Researcher: This site on a DRTGG domain-containing protein from an Acidobacteriota bacterium mixes exposed leucines and isoleucines with serine, glutamine and arginine. How does a binder cover the greasy parts while satisfying the polar groups beside them? Here are the target and a 90-residue minibinder.

Target: MANPASSKSLTLADVRDLLEAEVLNGNDLSIKVETIGAADLLSDVLATSKPGTLLLTGLVSAQVIRTAIITDLCGVVFVRGKRPTEDIISLARESNIPVLATKLRMFEAAGRLYKAISEIQ

Starting binder: HSKKFKKKVKQLVKLFKFLIWYIEDYDPGDKAKEIKKLMKKFGKALAKYANGEDKEKAIKKMRRIIYKLLKFFGDPEIRNVLFLMLKVLQ

Folding the sequences together gives this model.
Amino acid sequence: MANPASSKSLTLADVRDLLEAEVLNGNDLSIKVETIGAADLLSDVLATSKPGTLLLTGLVSAQVIRTAIITDLCGVVFVRGKRPTEDIISLARESNIPVLATKLRMFEAAGRLYKAISEIQ
Amino acid sequence: HSKKFKKKVKQLVKLFKFLIWYIEDYDPGDKAKEIKKLMKKFGKALAKYANGEDKEKAIKKMRRIIYKLLKFFGDPEIRNVLFLMLKVLQ
């Protein structure tokens, strides 16, 4: 298999299913996830993230969406049953940033995605 | 213009935009006027750097402003972004 990232990446739909997540914003779940990042410090996201990163975070703040815009994330997953406020969802909608929420804690959410990526690769 | 220079400019712009937005939600108290002035001066220096105008002078000015801003903020996210800017400006 010479080109696994382009043809065998997880999609946001896969992430929704793997994390038993609710979709809070986003109409196109066929978007491919290039990489996964897990961070509660936005400065870490700014330092390390590439375009197309899906961010897992327990931080509920409008700054998460602003960071997603700045770093060109493909989406944000709020973990631990954290639910973004209505103003955060509105900002995500205006900026076309997909937002998911899962009851899973960070370790399990990251673990399920890591396992799924490893099985595709 | 080198790819390294363009990458530094892009990173500095991203970090500065984050800082602007983050500080908007911050309660500056009695320091608001001074912080706003420093942010404005930083933006002007960054614009000169991005245009290739007096790069070394612009770097020096941006670094001085970052050290002044570090005196106003204890918030770890703001401080981390300021440190990232210093690293880019090495």

Modeller: All the structures and binding effects here come from computation, not measurement. At the start, the binder's first helix lays F18 against target L42 and L46 and W21 against target R66 and I70, while D25 forms a salt bridge with that arginine. On its fourth helix, E77 and N80 hydrogen-bond to target S43. Mutations are always in the binder, and each mutant is compared with the running best, initially this design.

Researcher: What does K14A/W21Y/N80S do?

Modeller: It is predicted to impair binding severely. The mutant cannot be placed reliably, so its contacts are unknown. Previously K14 and W21 both lay against target I70, and N80 bonded to target S43. All three side chains shrink, which may leave too little to hold the site.

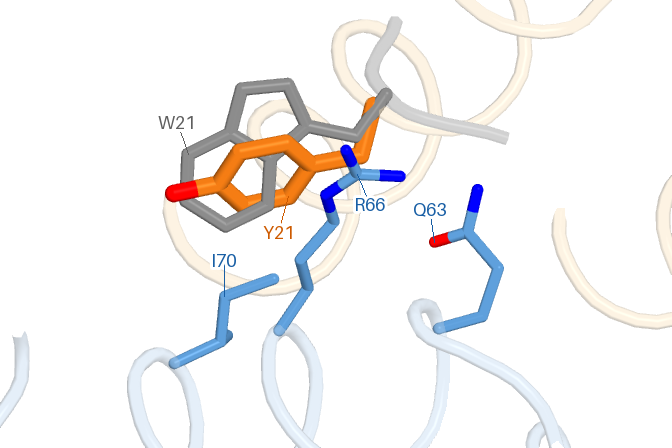
W21Y near target Q63, R66 and I70, with the old side chain gray, the new one orange and target residues blue. In every panel, a dashed line is a polar contact in that particular model; some don't hold up in repeat predictions, and the text doesn't count them.

Researcher: And W21Y/N80S alone?

Modeller: That scores below the running best, though less drastically. Y21 still covers target R66 and I70, but the backbone hydrogen bonds that linked W21 to target Q63 and R66 are gone. S80 only grazes target S43, E77 loses a bond to that serine, and Y22 leaves target Q63. The previous mutant differs only by K14A, which suggests that the lysine's long chain matters here.

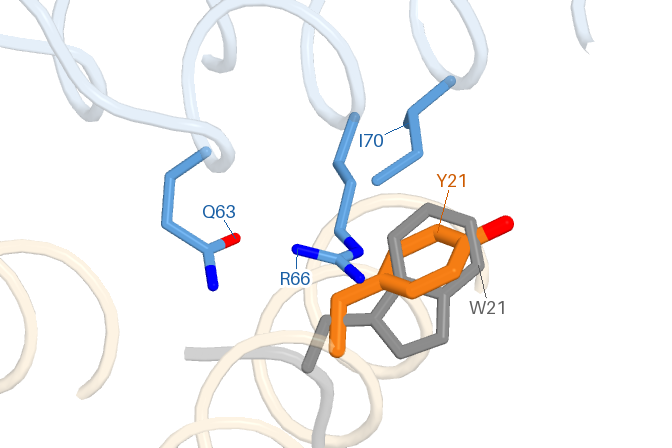
W21Y with target Q63, R66 and I70.

Researcher: What about L15M/W21Y/E77Q?

Modeller: It is predicted to improve binding and becomes the running best. E77 bonded to target S43 and the backbone of L42; Q77 bonds to the backbone of target D40 and L42 and touches L59. An amide can donate hydrogen bonds and carries no charge to bury near an aspartate, a plausible advantage, though no mutation is isolated. Y21 stays on target R66 and I70, and F18 gains target Q63. The improvement comes despite M15 losing steady contact with target L46, and Q11 and N80 losing their hydrogen bonds to the target.

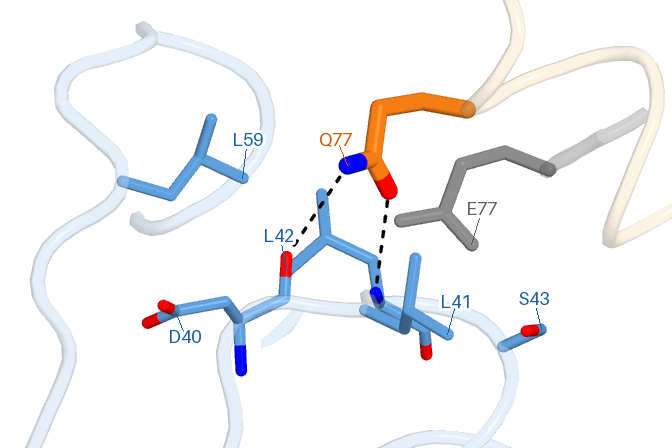
E77Q with target D40, L41, L42, S43 and L59.

Researcher: How does F18I/Q77N/L84Q fare?

Modeller: It scores far below the running best, with no dependable binding geometry. F18 spanned target L42, L46 and Q63, a reach that isoleucine probably lacks. Asparagine may be too short for the backbone bonds of Q77, and glutamine puts a polar group where L84 met target A47.

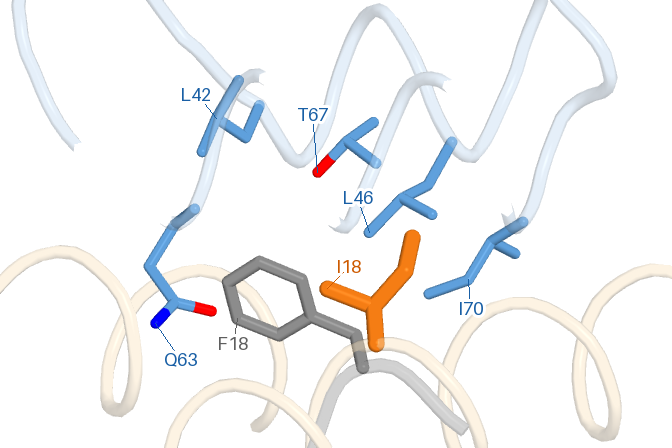
F18I laid onto the earlier design's pose, with target L42, L46, Q63, T67 and I70.

Researcher: And F18M/D25S/Q77A?

Modeller: The combination is predicted to be very harmful, and its placement is uncertain. Methionine lacks the flat face that F18 offered the target leucines. Serine cannot replace the salt bridge from D25 to target R66, and alanine has no amide for the target backbone. Any of these losses could be responsible.

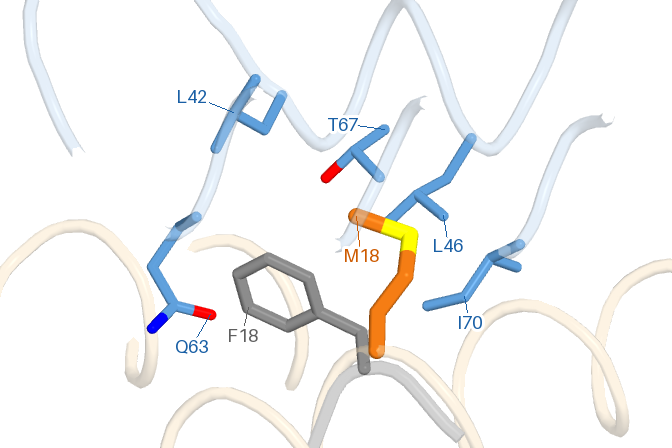
F18M laid onto the earlier design's pose, with target L42, L46, Q63, T67 and I70.

Researcher: What happens with K41Q/I78V?

Modeller: This mutant scores above the running best, so both mutations are kept. Binder position 41 is in the second helix and 78 in the fourth. Neither touches the target consistently, before or after, so the contacts do not explain the gain.

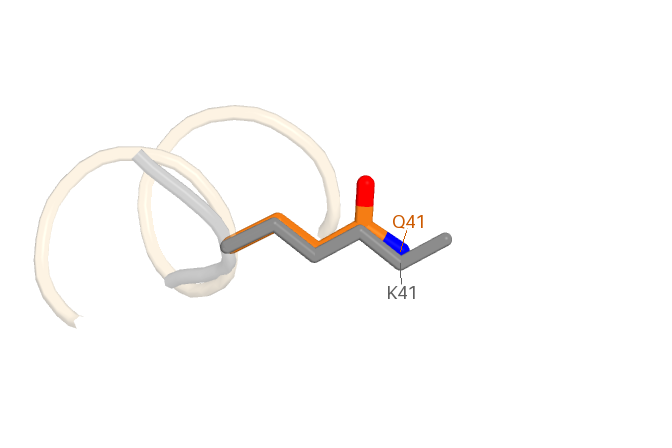
K41Q, with no target residue close enough to draw.

Researcher: What about Y26W/L84M?

Modeller: Predicted binding is greatly impaired. In the running best, Y26, in the loop after the first helix, rests on target Q63, and L84 on target S43. Neither replacement keeps a stable contact, and the binder shifts position. A bulkier ring or a longer chain may fit poorly at these edges.

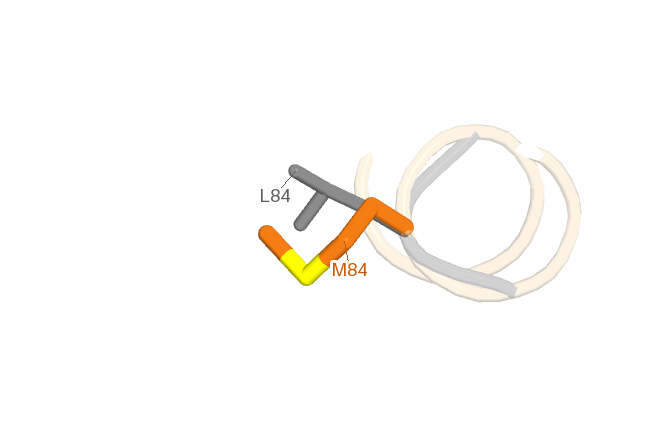
L84M, with the old binder laid onto the new pose and no target residue close enough to draw.

Researcher: And Y21F/D25W/V81E?

Modeller: It scores well below the running best, and no trustworthy complex emerges. Y21, which lay on target R66 and I70, loses only its hydroxyl. The other mutations look more disruptive: tryptophan removes the acid that engaged target Q63 and R66, and glutamate brings charge to where V81 sat against target S43.

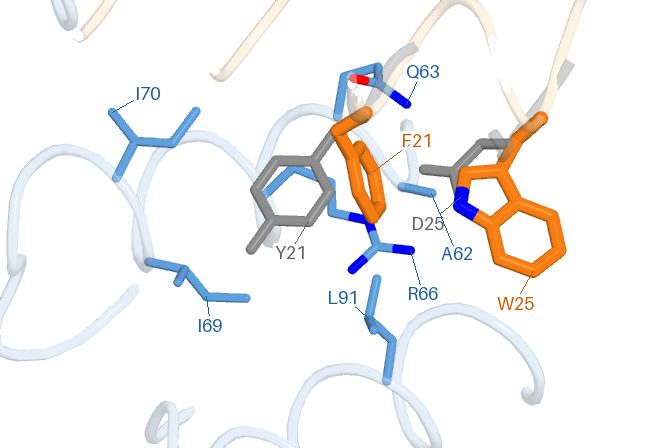
Y21F and D25W laid onto the earlier design's pose, with target residues including Q63, R66, I69 and I70.

Researcher: How about Y21L/D30K/N80G?

Modeller: That is predicted to be strongly harmful, although the contacts hardly show why. L21 still meets target R66 and I70, loop position 30 stays off the target, and G80 brushes target S43 much as N80 did. V81 and L84 even gain target L46 and A47. Glycine could destabilize the fourth helix, or the charge reversal could disturb the loop.

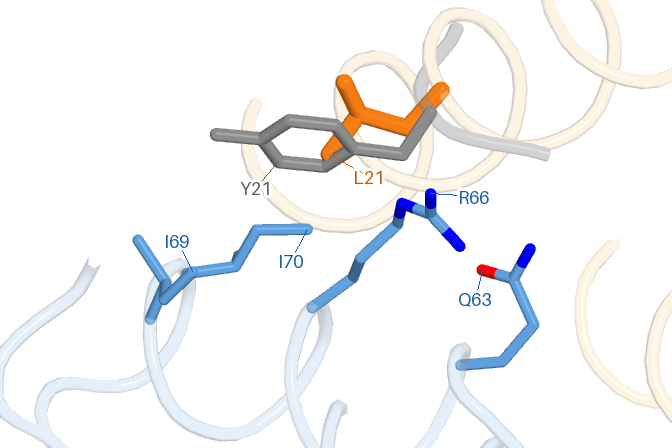
Y21L with target Q63, R66, I69 and I70.

Researcher: What does Y21F/Y22F/Q77E give?

Modeller: A large predicted impairment of binding. F21 keeps target R66 and I70, but F22 nearly leaves target Q63 and F18 loses it. E77 returns to bonding with the backbone of target L42 and S43, giving up D40 and L59. That fits a preference for glutamine at 77, although the missing tyrosine hydroxyls could matter too.

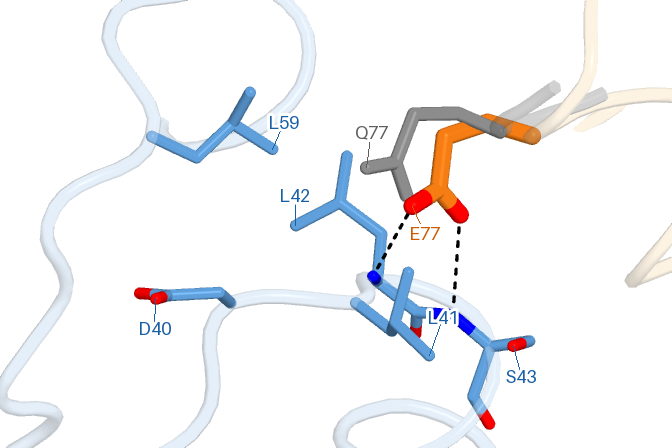
Q77E with target D40, L41, L42, S43 and L59.

Researcher: And K17R/Y26N/L84P?

Modeller: It scores far below the running best, and where it would sit is unclear. K17 lay along target I70, Y26 on target Q63 and L84 on target S43. Proline is a natural suspect because it interrupts a helix's backbone hydrogen bonds, but the loss of the ring at 26 may contribute.

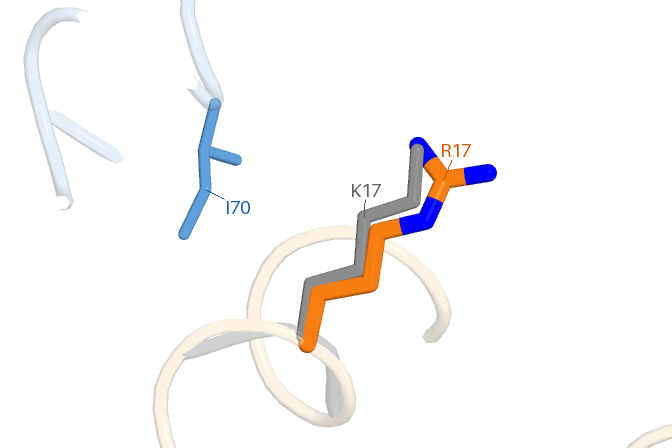
K17R laid onto the earlier design's pose, with target I70.

Researcher: What about P76D/N80S/L84T?

Modeller: These fourth-helix mutations are together predicted to be helpful, and all carry forward. N80 only skimmed target L41 and S43, whereas S80 hydrogen-bonds to S43. T84 touches that serine more lightly than L84 did and grazes target A47, while position 76 stays off the target. The new bond may help, but N80S did not form it in the earlier W21Y/N80S mutant, so it seems to depend on its surroundings.

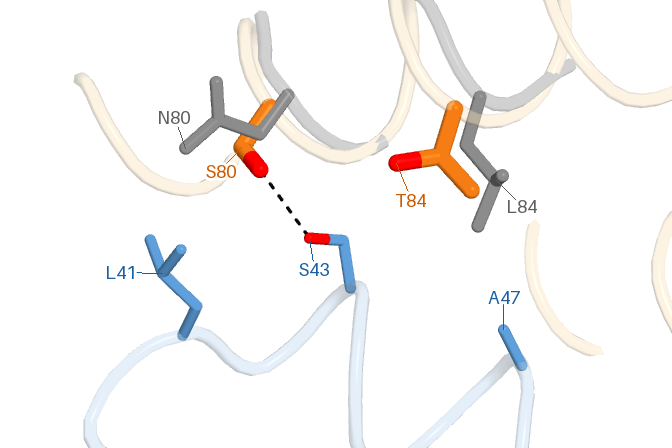
N80S and L84T with target L41, S43 and A47.

Researcher: How does F18L/Q77F/V81A compare?

Modeller: It is predicted to impair binding greatly, and yields no reliable arrangement. Q77 contacted target L41, L42 and L59, which might seem to invite phenylalanine, but that ring cannot replace its hydrogen bonds to the target backbone. Smaller residues at 18 and 81 probably also cover the target leucines and S43 less well.

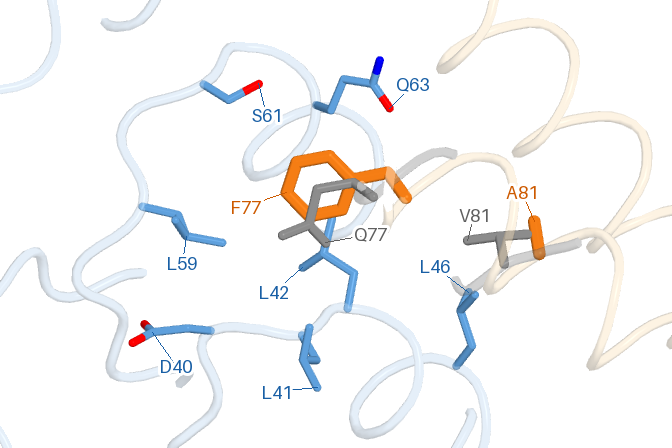
Q77F and V81A with target residues including D40, L41, L42, L46 and L59.

Researcher: And Y22Q/Q77M?

Modeller: The pair scores far below the running best and cannot be positioned with confidence. Methionine is close to glutamine in size but lacks the amide that bonded to target D40 and L42, suggesting that size is not enough. Y22Q also removes a ring from target Q63, so the blame cannot be assigned.

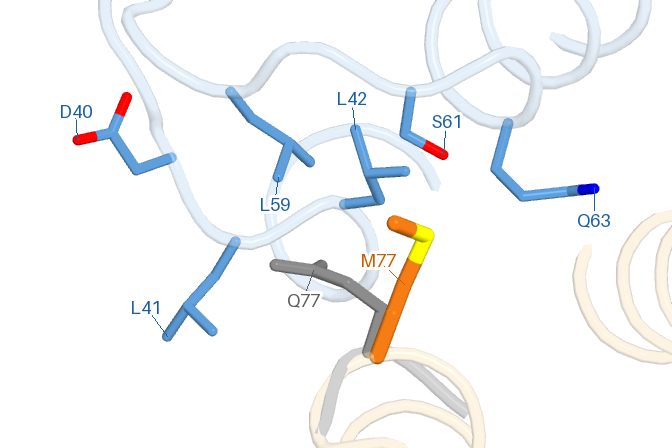
Q77M laid onto the earlier design's pose, with target residues including D40, L41, L42 and L59.

Researcher: What happens with K14R/Y21M?

Modeller: It is predicted to be harmless, scoring about level with the running best, which stays unchanged. R14 keeps the lysine's contact with target I70, adds L46 and T71, and bonds to the backbone of target L46 and S49. M21 covers target R66 and I70 as tyrosine did. Either both mutations are neutral, or a gain at one position offsets a loss at the other.

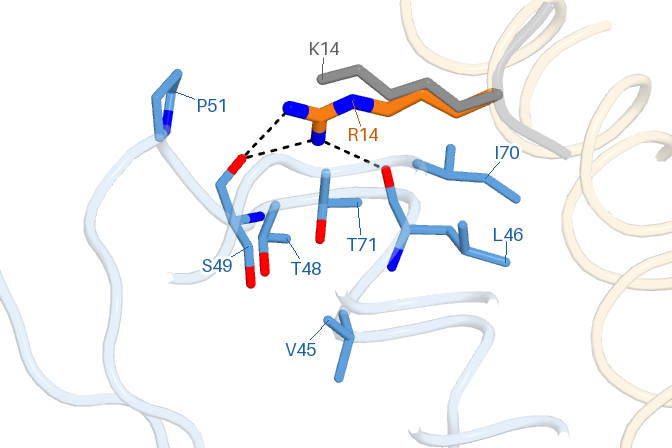
K14R with target residues including L46, S49, I70 and T71.

Researcher: What about I20L/E24Q/P28L?

Modeller: It scores above the running best and replaces it. Positions 20, in the first helix, and 28, in the following loop, make no lasting target contact before or after. Q24 just reaches target R66, which E24 did not. That hardly explains the gain, which might instead reflect the binder's own conformation.

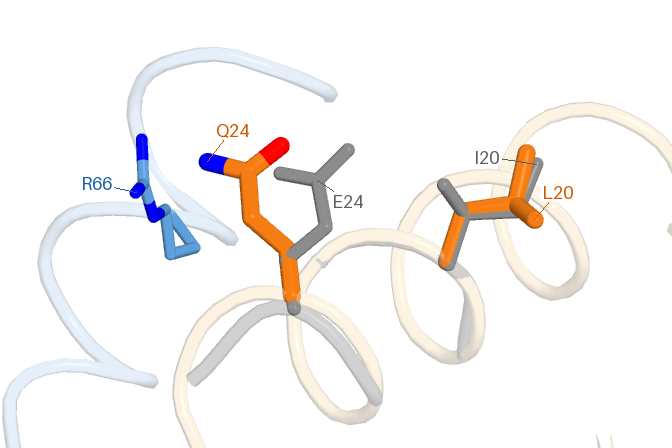
E24Q and I20L with target R66.

Researcher: And K14S/Y21E/Y26L?

Modeller: This mutant is predicted to be very harmful. K14 and Y21 both covered target I70; S14 only skims it and target L46, while E21 abandons it and merely brushes target R66. L26 loses the tyrosine's contact with target Q63. An acid near arginine sounds attractive, but apparently does not make up for the lost nonpolar coverage.

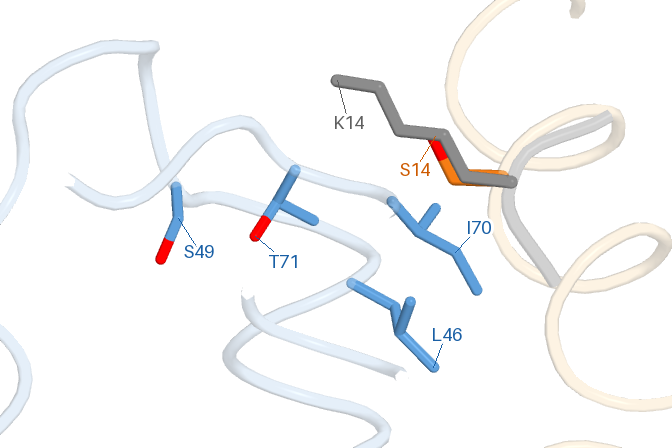
K14S with target L46, S49, I70 and T71.

Researcher: How does F18I/Y26L fare?

Modeller: It scores far below the running best, with no credible placement. Both original rings touched target Q63, and F18 also covered target L42 and L46. Branched aliphatic chains probably cannot reproduce those broad surfaces, though the two effects are not separated.

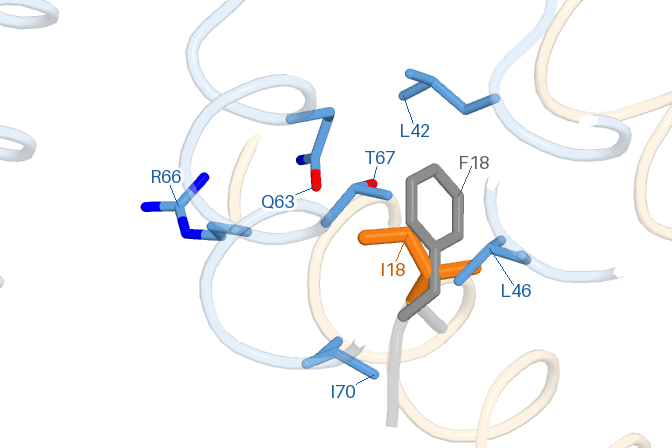
F18I with target L42, L46, Q63, R66, T67 and I70.

Researcher: Which design is best overall?

Modeller: The one combining L15M/W21Y/E77Q, K41Q/I78V, P76D/N80S/L84T and I20L/E24Q/P28L. It is predicted to bind far better than the start, with a confidently modelled interface.

Final binder: HSKKFKKKVKQLVKMFKFLLYYIQDYDLGDKAKEIKKLMKQFGKALAKYANGEDKEKAIKKMRRIIYKLLKFFGDDQVRSVLFTMLKVLQ

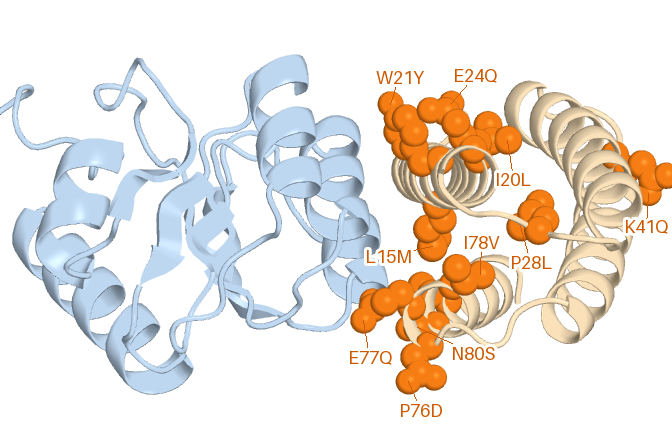
The final complex, with the target pale blue, the binder pale orange and side chains that differ from the start as orange spheres.

Researcher: So what does this target want from a binder?

Modeller: The predictions favor broad side chains on the first helix and well-placed polar groups on the fourth. F18 covers target L42, L46 and Q63, with M15 also meeting L46 in the final design. Y22 and Y26 rest on target Q63, and D25 pairs with target R66. Target I70 appears to want long or broad neighbors: lysine or arginine at 14, lysine at 17, and tyrosine or perhaps methionine at 21. On the fourth helix, the favored set is Q77 bonding to the backbone of target D40 and L42, S80 bonding to target S43, and compact V81 alongside.

The predictions argue against losing the rings at 18, 22 and 26, shortening 14, removing the acid at 25, replacing glutamine at 77, or putting glycine or proline within the fourth helix. Since the mutations came in groups, these are patterns rather than individual verdicts. They also favor exploring positions off the interface, where some gains arose with little or no change in contacts.